Client: The target is an HNH endonuclease signature motif containing protein from Weeksellaceae.

Target sequence: MKTKYIKVSVSEKLISAVSKIFNNRPLLISGDCIEWTLFKDKCGYGMMRSNGKVWRAHIFIYTKFYKKELNGLFVLHKCDNPKCVNPEHLFLGTQKDNNIDKMMKGRSKTGKTSKYRFVCYRKDTGKWRVVRTENGINKNYGQFETELEAWDYVQKNILTKQKQNHESGRE

Starting binder: SMSVIEKLREKTDNNNTDTPEAFEKFLFELMDIARLAVNDSLEDRKIAMQYIDSSLMYFEKKYGPLSKEVLERKERVFKLLKSN

Predicted complex (target, then binder):
Amino acid sequence: MKTKYIKVSVSEKLISAVSKIFNNRPLLISGDCIEWTLFKDKCGYGMMRSNGKVWRAHIFIYTKFYKKELNGLFVLHKCDNPKCVNPEHLFLGTQKDNNIDKMMKGRSKTGKTSKYRFVCYRKDTGKWRVVRTENGINKNYGQFETELEAWDYVQKNILTKQKQNHESGRE
Amino acid sequence: SMSVIEKLREKTDNNNTDTPEAFEKFLFELMDIARLAVNDSLEDRKIAMQYIDSSLMYFEKKYGPLSKEVLERKERVFKLLKSN
Repeated sequence: MKTKYIKVSVSEKLISAVSKIFNNRPLLISGDCIEWTLFKDKCGYGMMRSNGKVWRAHIFIYTKFYKKELNGLFVLHKCDNPKCVNPEHLFLGTQKDNNIDKMMKGRSKTGKTSKYRFVCYRKDTGKWRVVRTENGINKNYGQFETELEAWDYVQKNILTKQKQNHESGRE
Repeated sequence: SMSVIEKLREKTDNNNTDTPEAFEKFLFELMDIARLAVNDSLEDRKIAMQYIDSSLMYFEKKYGPLSKEVLERKERVFKLLKSN
């Protein structure tokens, strides 16, 4: 058998539909994300104007692609990439869901070394640390070789209400 | 070497919009990069103009009317990029 396929993470049909809705504005395919490349706000959300109204790009594509009114709900990213405008990576959530999503993604970069909450980079070790304040005391949950490993730990062990004391060999 | 479009994307990703003065400086720098696309394809020249328009839109939203100097620079750069 000579036929093989390289897995295409975003279908050409979906890319074409999204591009048409954005009136052929430039986009970048990054893995399975479709990324906004024009101006973005400080949080990384794409900004655009359509018919005299200013939109966040992910909100625009969600409402036009799915032909839905938001009714006070927030458009959130499954991929955690704020510049992504792939409608299949977007979902509706409540204010509570939005607050949880912001907490998982971290705070402003001002005074922080990571966009992920509870994650910080330590220059003295070259590693990523998970730290949470509990009862006025900073509790160190461990160090990790990469930012994403630290974030994975946060999602699995802090945000799920389960705490695991992993032996020092966890990497 | 980076293309003009890649330079525009990088510049918009690393902007300073915290004051009108800083944002205006960014707008002039962006337009300086965009004019380098004058000999690029029609598609790339259109994209360069979209980078300018996107950034001007956000300035207007955040700080109100663009200065006369910014508008005059935009007109000159757009005329140049449309000249083919």

Consultant: All the structures and binding effects discussed here are predicted by computation, and none is measured.

Client: Is the variant with arginine 9 to histidine, tyrosine 51 to phenylalanine and methionine 57 to serine a better binder than the starting design?

Consultant: No, it is predicted to be far poorer, so the start remains the incumbent. Originally, binder Arg9 touches target Thr37, binder Tyr51 hydrogen-bonds to that threonine, and binder Met57 lies against target Met47, Met48, Arg49 and Val54. The variant has no reliable placement. Losing the hydroxyl or the methionine's bulk could matter, but their effects cannot be separated.

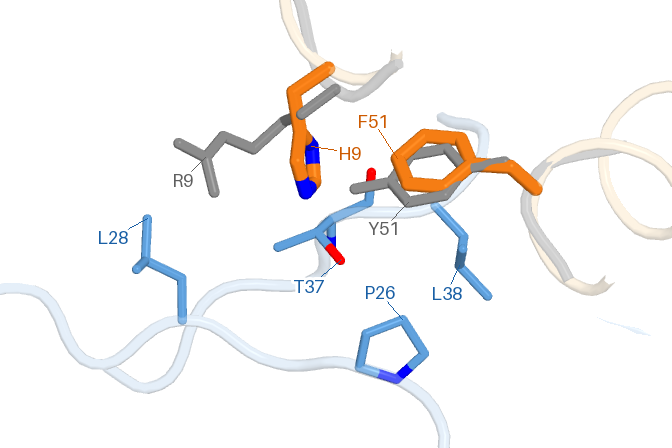
Arginine 9 to histidine and tyrosine 51 to phenylalanine are overlaid on the earlier pose, with old side chains gray, new ones orange, and target Pro26, Leu28, Thr37 and Leu38 blue. These views use one predicted model apiece and draw its polar contacts as dashes; the text goes by what most predictions agree on, which may be fewer bonds.

Client: Gain, loss or no change from arginine 9 to glutamine, leucine 56 to methionine and lysine 61 to tyrosine?

Consultant: A large predicted gain, making this the incumbent. Binder Gln9 still touches target Thr37, and position 56 has no consistent contact before or after. Binder Tyr61 keeps the lysine's contact with target Val54 but drops Met47. These contacts do not explain the gain, and no single substitution can take credit.

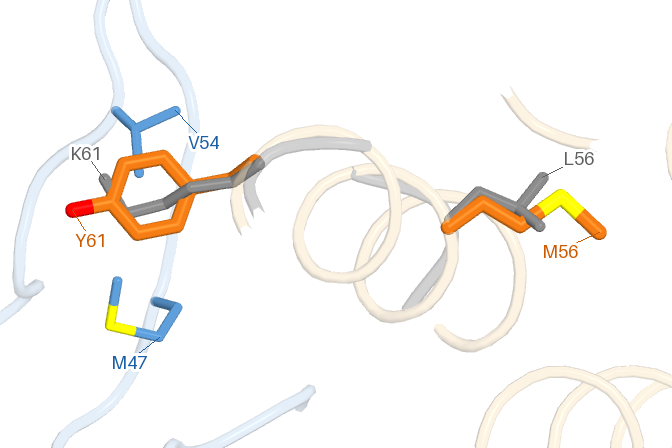
Lysine 61 to tyrosine and leucine 56 to methionine appear with target Met47 and Val54.

Client: If tyrosine 58 were changed to leucine, would you call the result a stronger or weaker binder?

Consultant: Much weaker, as modelled. Tyr58, on the binder's third helix, rests against target Phe39, Asp41 and Met47, and with leucine no convincing complex emerges. A smaller aliphatic group probably cannot cover the surface that the ring spans.

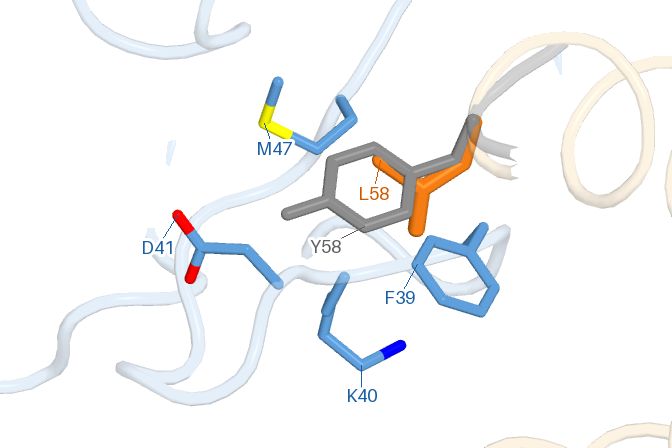
Tyrosine 58 to leucine is overlaid on the earlier pose beside target Phe39, Lys40, Asp41 and Met47.

Client: Does combining phenylalanine 23 to methionine, tyrosine 58 to lysine and glutamate 60 to aspartate give a better binder than the incumbent?

Consultant: No, the prediction is far poorer. Binder Phe23 and Tyr58 both meet target Phe39, while binder Glu60 forms a salt bridge with target Arg49. The variant's binding mode is uncertain. Removing aromatic rings and shortening the acid's reach are both plausible causes.

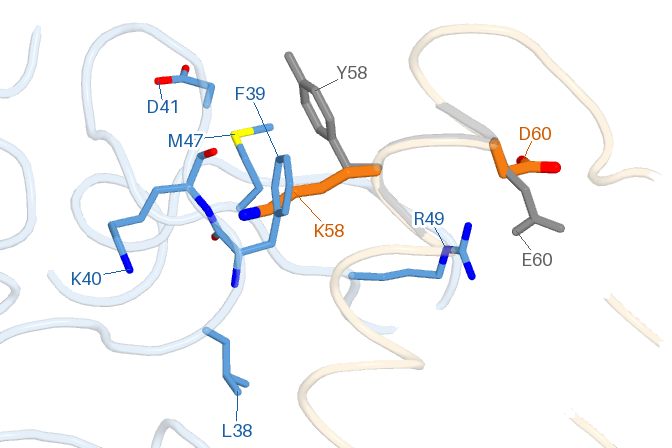
Tyrosine 58 to lysine and glutamate 60 to aspartate are overlaid on the earlier pose near target Phe39, Asp41, Met47 and Arg49.

Client: Is serine 55 to alanine a gain, a loss or no change?

Consultant: A large computed loss. Binder Ser55 only grazes target Phe39, whereas alanine settles against it. Binder Tyr51 also gains contact with that ring, but loses its hydrogen bond to the target's Thr37 backbone as binder Gln9 gains one. Binder Thr17 leaves target Phe39, and binder Ser54 leaves target Leu38. The extra packing seems to come at the cost of the surrounding fit.

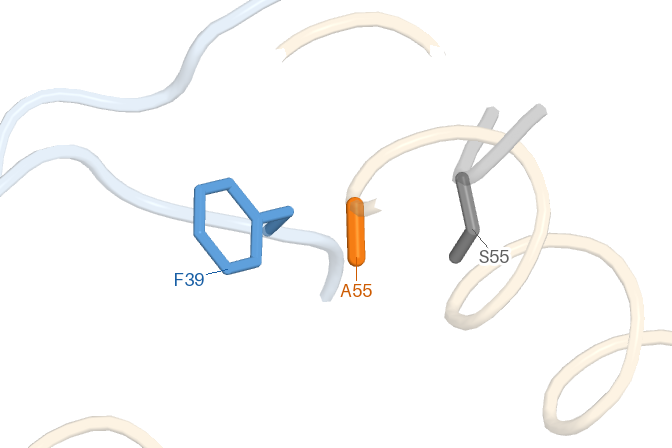
Serine 55 to alanine is shown with target Phe39.

Client: Would serine 54 to glutamine make the binder stronger or weaker?

Consultant: Far weaker, by prediction. Ser54, on the binder's third helix, touches target Leu38 and hydrogen-bonds to the backbone of target Phe39. The glutamine variant cannot be placed with confidence. Glutamine can form hydrogen bonds too, but may be too long this close to the target's main chain.

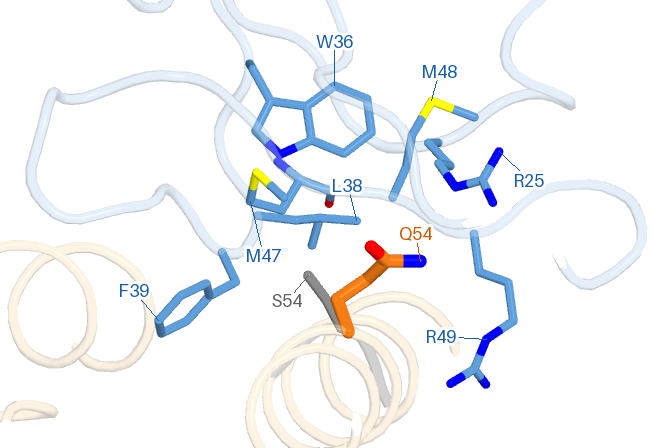
Serine 54 to glutamine is overlaid on the earlier pose among target Trp36, Leu38, Phe39 and Met47.

Client: Is the variant with glutamine 9 to asparagine, threonine 12 to tryptophan and tyrosine 61 to valine better than the incumbent?

Consultant: No, it is expected to bind much more poorly. Binder Gln9, Thr12 and Tyr61 contact target Thr37, Phe39 and Val54 respectively, and no dependable arrangement replaces those contacts. Tryptophan might crowd the site, or the shorter residues might fall out of reach.

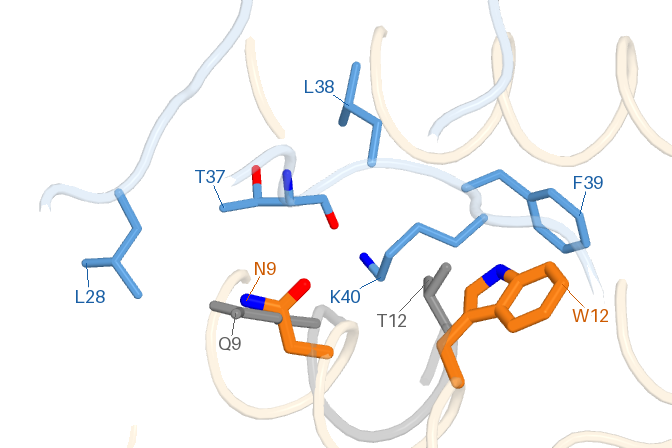
Threonine 12 to tryptophan and glutamine 9 to asparagine are overlaid on the earlier pose near target Thr37, Leu38, Phe39 and Lys40.

Client: Gain, loss or no change from methionine 57 to isoleucine?

Consultant: A large loss in predicted binding. Binder Met57 lies across the target's strand residues Met47, Met48, Arg49 and Val54, while the variant has no well-defined pose. Both side chains are hydrophobic, which points to shape: methionine is long and flexible, whereas isoleucine branches next to the backbone.

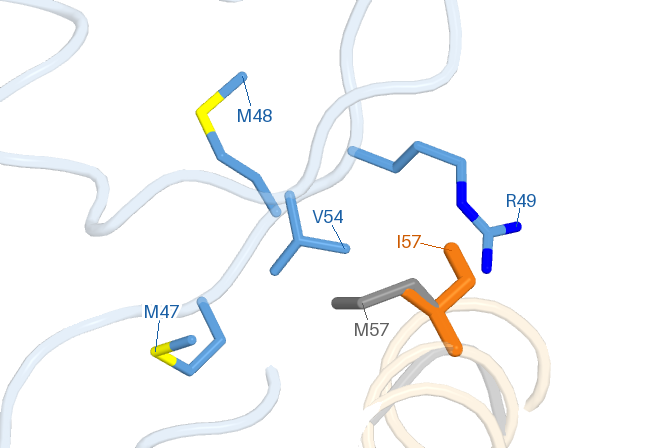
Methionine 57 to isoleucine is overlaid on the earlier pose against target Met47, Met48, Arg49 and Val54.

Client: With phenylalanine 26 to alanine, would you call the binder stronger or weaker?

Consultant: Much weaker, as computed. Phe26, on the binder's second helix, presses against target Phe39, and with alanine the complex is unresolved. Removing the ring probably leaves a gap there, and may also loosen the binder's own core.

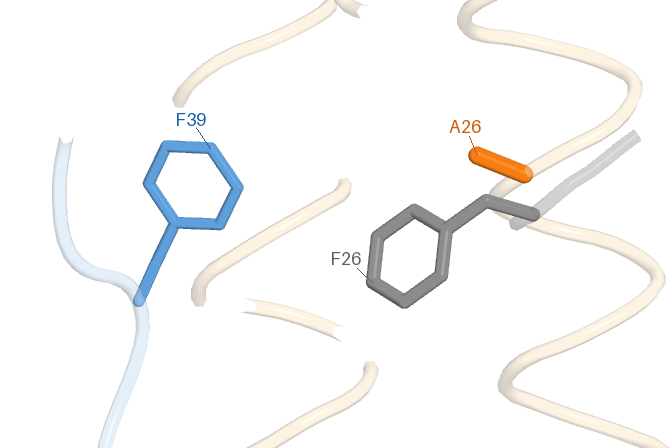
Phenylalanine 26 to alanine is shown beside target Phe39.

Client: Is the glutamine 50 to methionine variant a better binder than the incumbent?

Consultant: Yes, it is predicted to be better and becomes the incumbent. On the binder's third helix, Gln50 touches target Leu38; methionine keeps that contact and adds target Arg25. Arginine has a nonpolar stretch before its charged tip, which may suit a flexible hydrophobic neighbor.

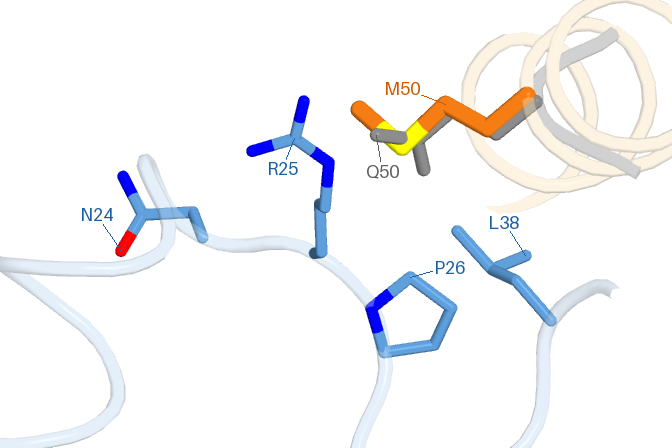
Glutamine 50 to methionine appears with target Asn24, Arg25, Pro26 and Leu38.

Client: Does phenylalanine 26 to isoleucine bring a gain, a loss or no change?

Consultant: A modelled loss. Isoleucine does not maintain the ring's contact with target Phe39. Binder Thr17 also leaves that residue, and binder Asp13 loses its salt bridge to target Lys40. Binder Gln9 trades packing against target Thr37 for a backbone hydrogen bond, and binder Met50 and Tyr51 pick up target Pro26 and Phe39 respectively. Those additions apparently do not compensate.

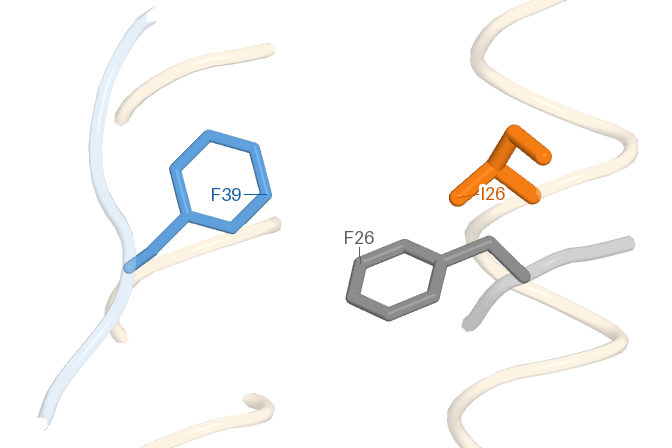
Phenylalanine 26 to isoleucine is shown beside target Phe39.

Client: Would methionine 50 to leucine leave the binder stronger or weaker?

Consultant: Far weaker, according to the prediction. Leucine retains target Leu38 but gives up target Arg25, and binder Thr12 loses touch with target Phe39. Hydrophobicity alone seems insufficient here, and methionine's unbranched reach may be what counts.

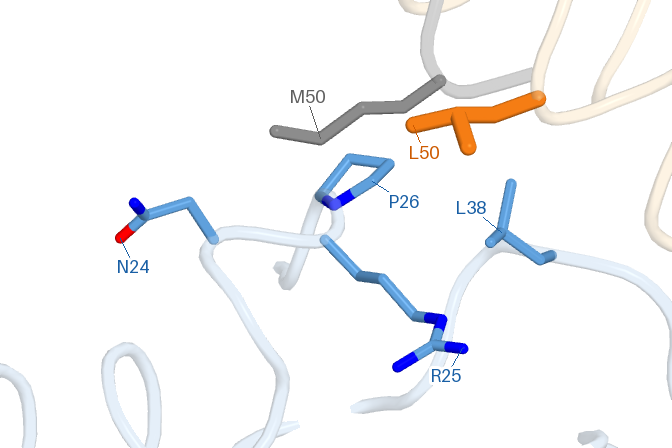
Methionine 50 to leucine appears with target Asn24, Arg25, Pro26 and Leu38.

Client: Does serine 54 to asparagine make a better binder than the incumbent?

Consultant: Yes, predicted binding improves, and the substitution is carried forward. Asparagine preserves serine's contact with target Leu38 and its hydrogen bond to the target's Phe39 backbone, and adds one to the target's Met47 backbone. Its amide seems to have the right reach to bridge them, which may outweigh binder Met50 losing contact with target Leu38.

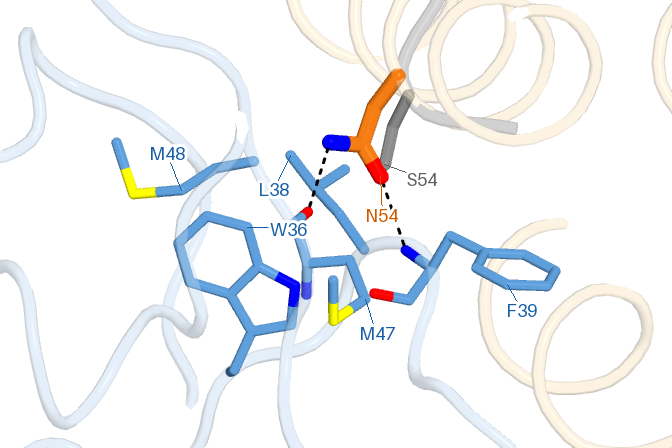
Serine 54 to asparagine is shown among target Trp36, Leu38, Phe39, Met47 and Met48.

Client: Gain, loss or no change from serine 55 to isoleucine?

Consultant: A large predicted loss. Binder Ser55 just brushes target Phe39, and isoleucine yields no trustworthy complex. Crowding is possible, but since small alanine also fares badly, serine's polar hydroxyl may matter in a way the contacts do not reveal.

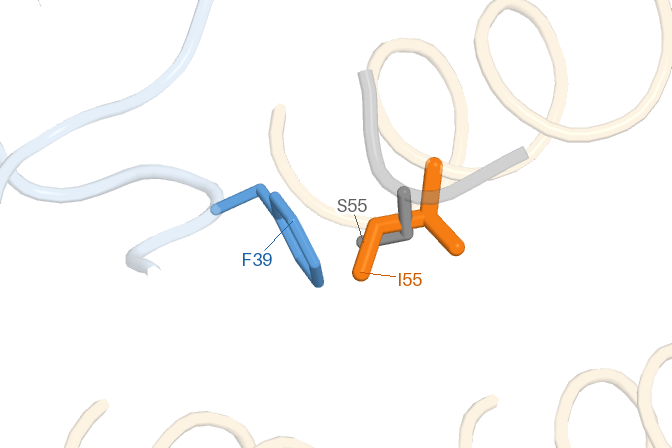
Serine 55 to isoleucine is shown with target Phe39.

Client: If asparagine 54 were changed to glutamate, would binding be stronger or weaker?

Consultant: Much weaker in the model. Binder Asn54 hydrogen-bonds to the backbone of target Phe39 and Met47, whereas the variant finds no clear seat. Glutamate is longer, like glutamine, and its charged carboxylate cannot donate hydrogen bonds, so both size and chemistry may be at fault.

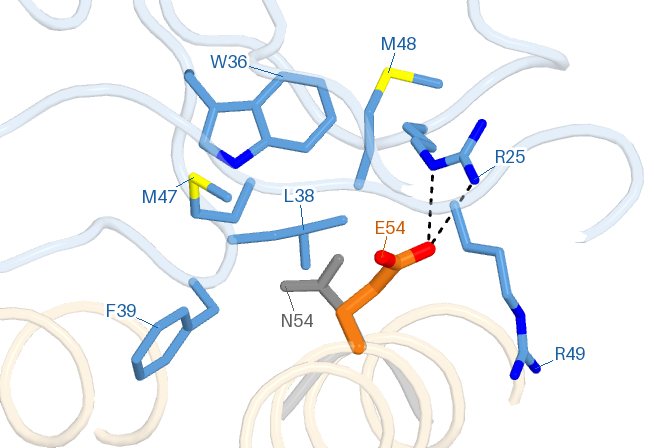
Asparagine 54 to glutamate appears among target Trp36, Leu38, Phe39 and Met47.

Client: Is the variant with asparagine 54 to lysine, tyrosine 58 to phenylalanine and tyrosine 61 to phenylalanine better than the incumbent?

Consultant: No, it is computed to be far poorer. In the incumbent, Asn54 bonds to the target's backbone, Tyr58 meets target Phe39 and Met47, and Tyr61 meets target Val54. The variant's contacts cannot be assigned reliably. Lysine is a suspect, given the other long residues tried there, but the missing tyrosine hydroxyls could contribute.

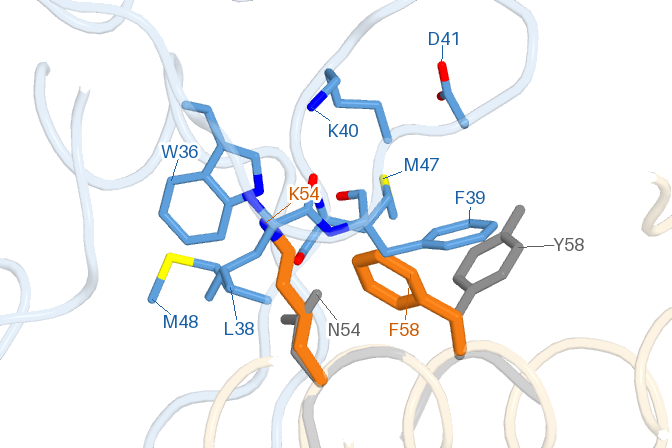
Asparagine 54 to lysine and tyrosine 58 to phenylalanine are overlaid on the earlier pose near target Leu38, Phe39, Asp41 and Met47.

Client: Which design comes out best overall?

Consultant: The one combining arginine 9 to glutamine, glutamine 50 to methionine, serine 54 to asparagine, leucine 56 to methionine and lysine 61 to tyrosine. It is predicted to bind far better than the start, with a confidently modelled interface.

Final binder: SMSVIEKLQEKTDNNNTDTPEAFEKFLFELMDIARLAVNDSLEDRKIAMMYIDNSMMYFEYKYGPLSKEVLERKERVFKLLKSN

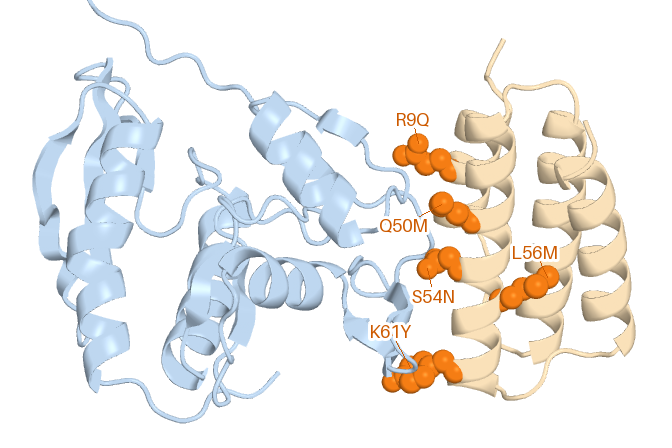
The whole final complex shows the target in pale blue and the binder in pale orange, with side chains that differ from the start as orange spheres.

Client: What does this target want from a binder?

Consultant: The predictions favor enclosing the target's loop residue Phe39 with binder aromatics Phe23, Phe26 and Tyr58, alongside Thr12 and Thr17. Single substitutions support the rings at 26 and 58. On the binder's third helix, they favor flexible methionines at 50, reaching target Arg25, and at 57, across the target's strands. Position 54 suits a short hydrogen-bonding residue, preferably asparagine, and position 55 does best as serine.

The best model also keeps binder Tyr51 hydrogen-bonded to target Thr37, and binder Asp13 and Asp18 paired with target Lys40 and Lys42, though none is tested alone. Binder Gln9, Met56 and Tyr61 are supported only as a group.

The predictions argue against replacing the binder's rings at 26 or 58 with smaller aliphatic groups, putting branched hydrophobic residues at 50 or 57, extending 54 beyond asparagine, or making 55 nonpolar.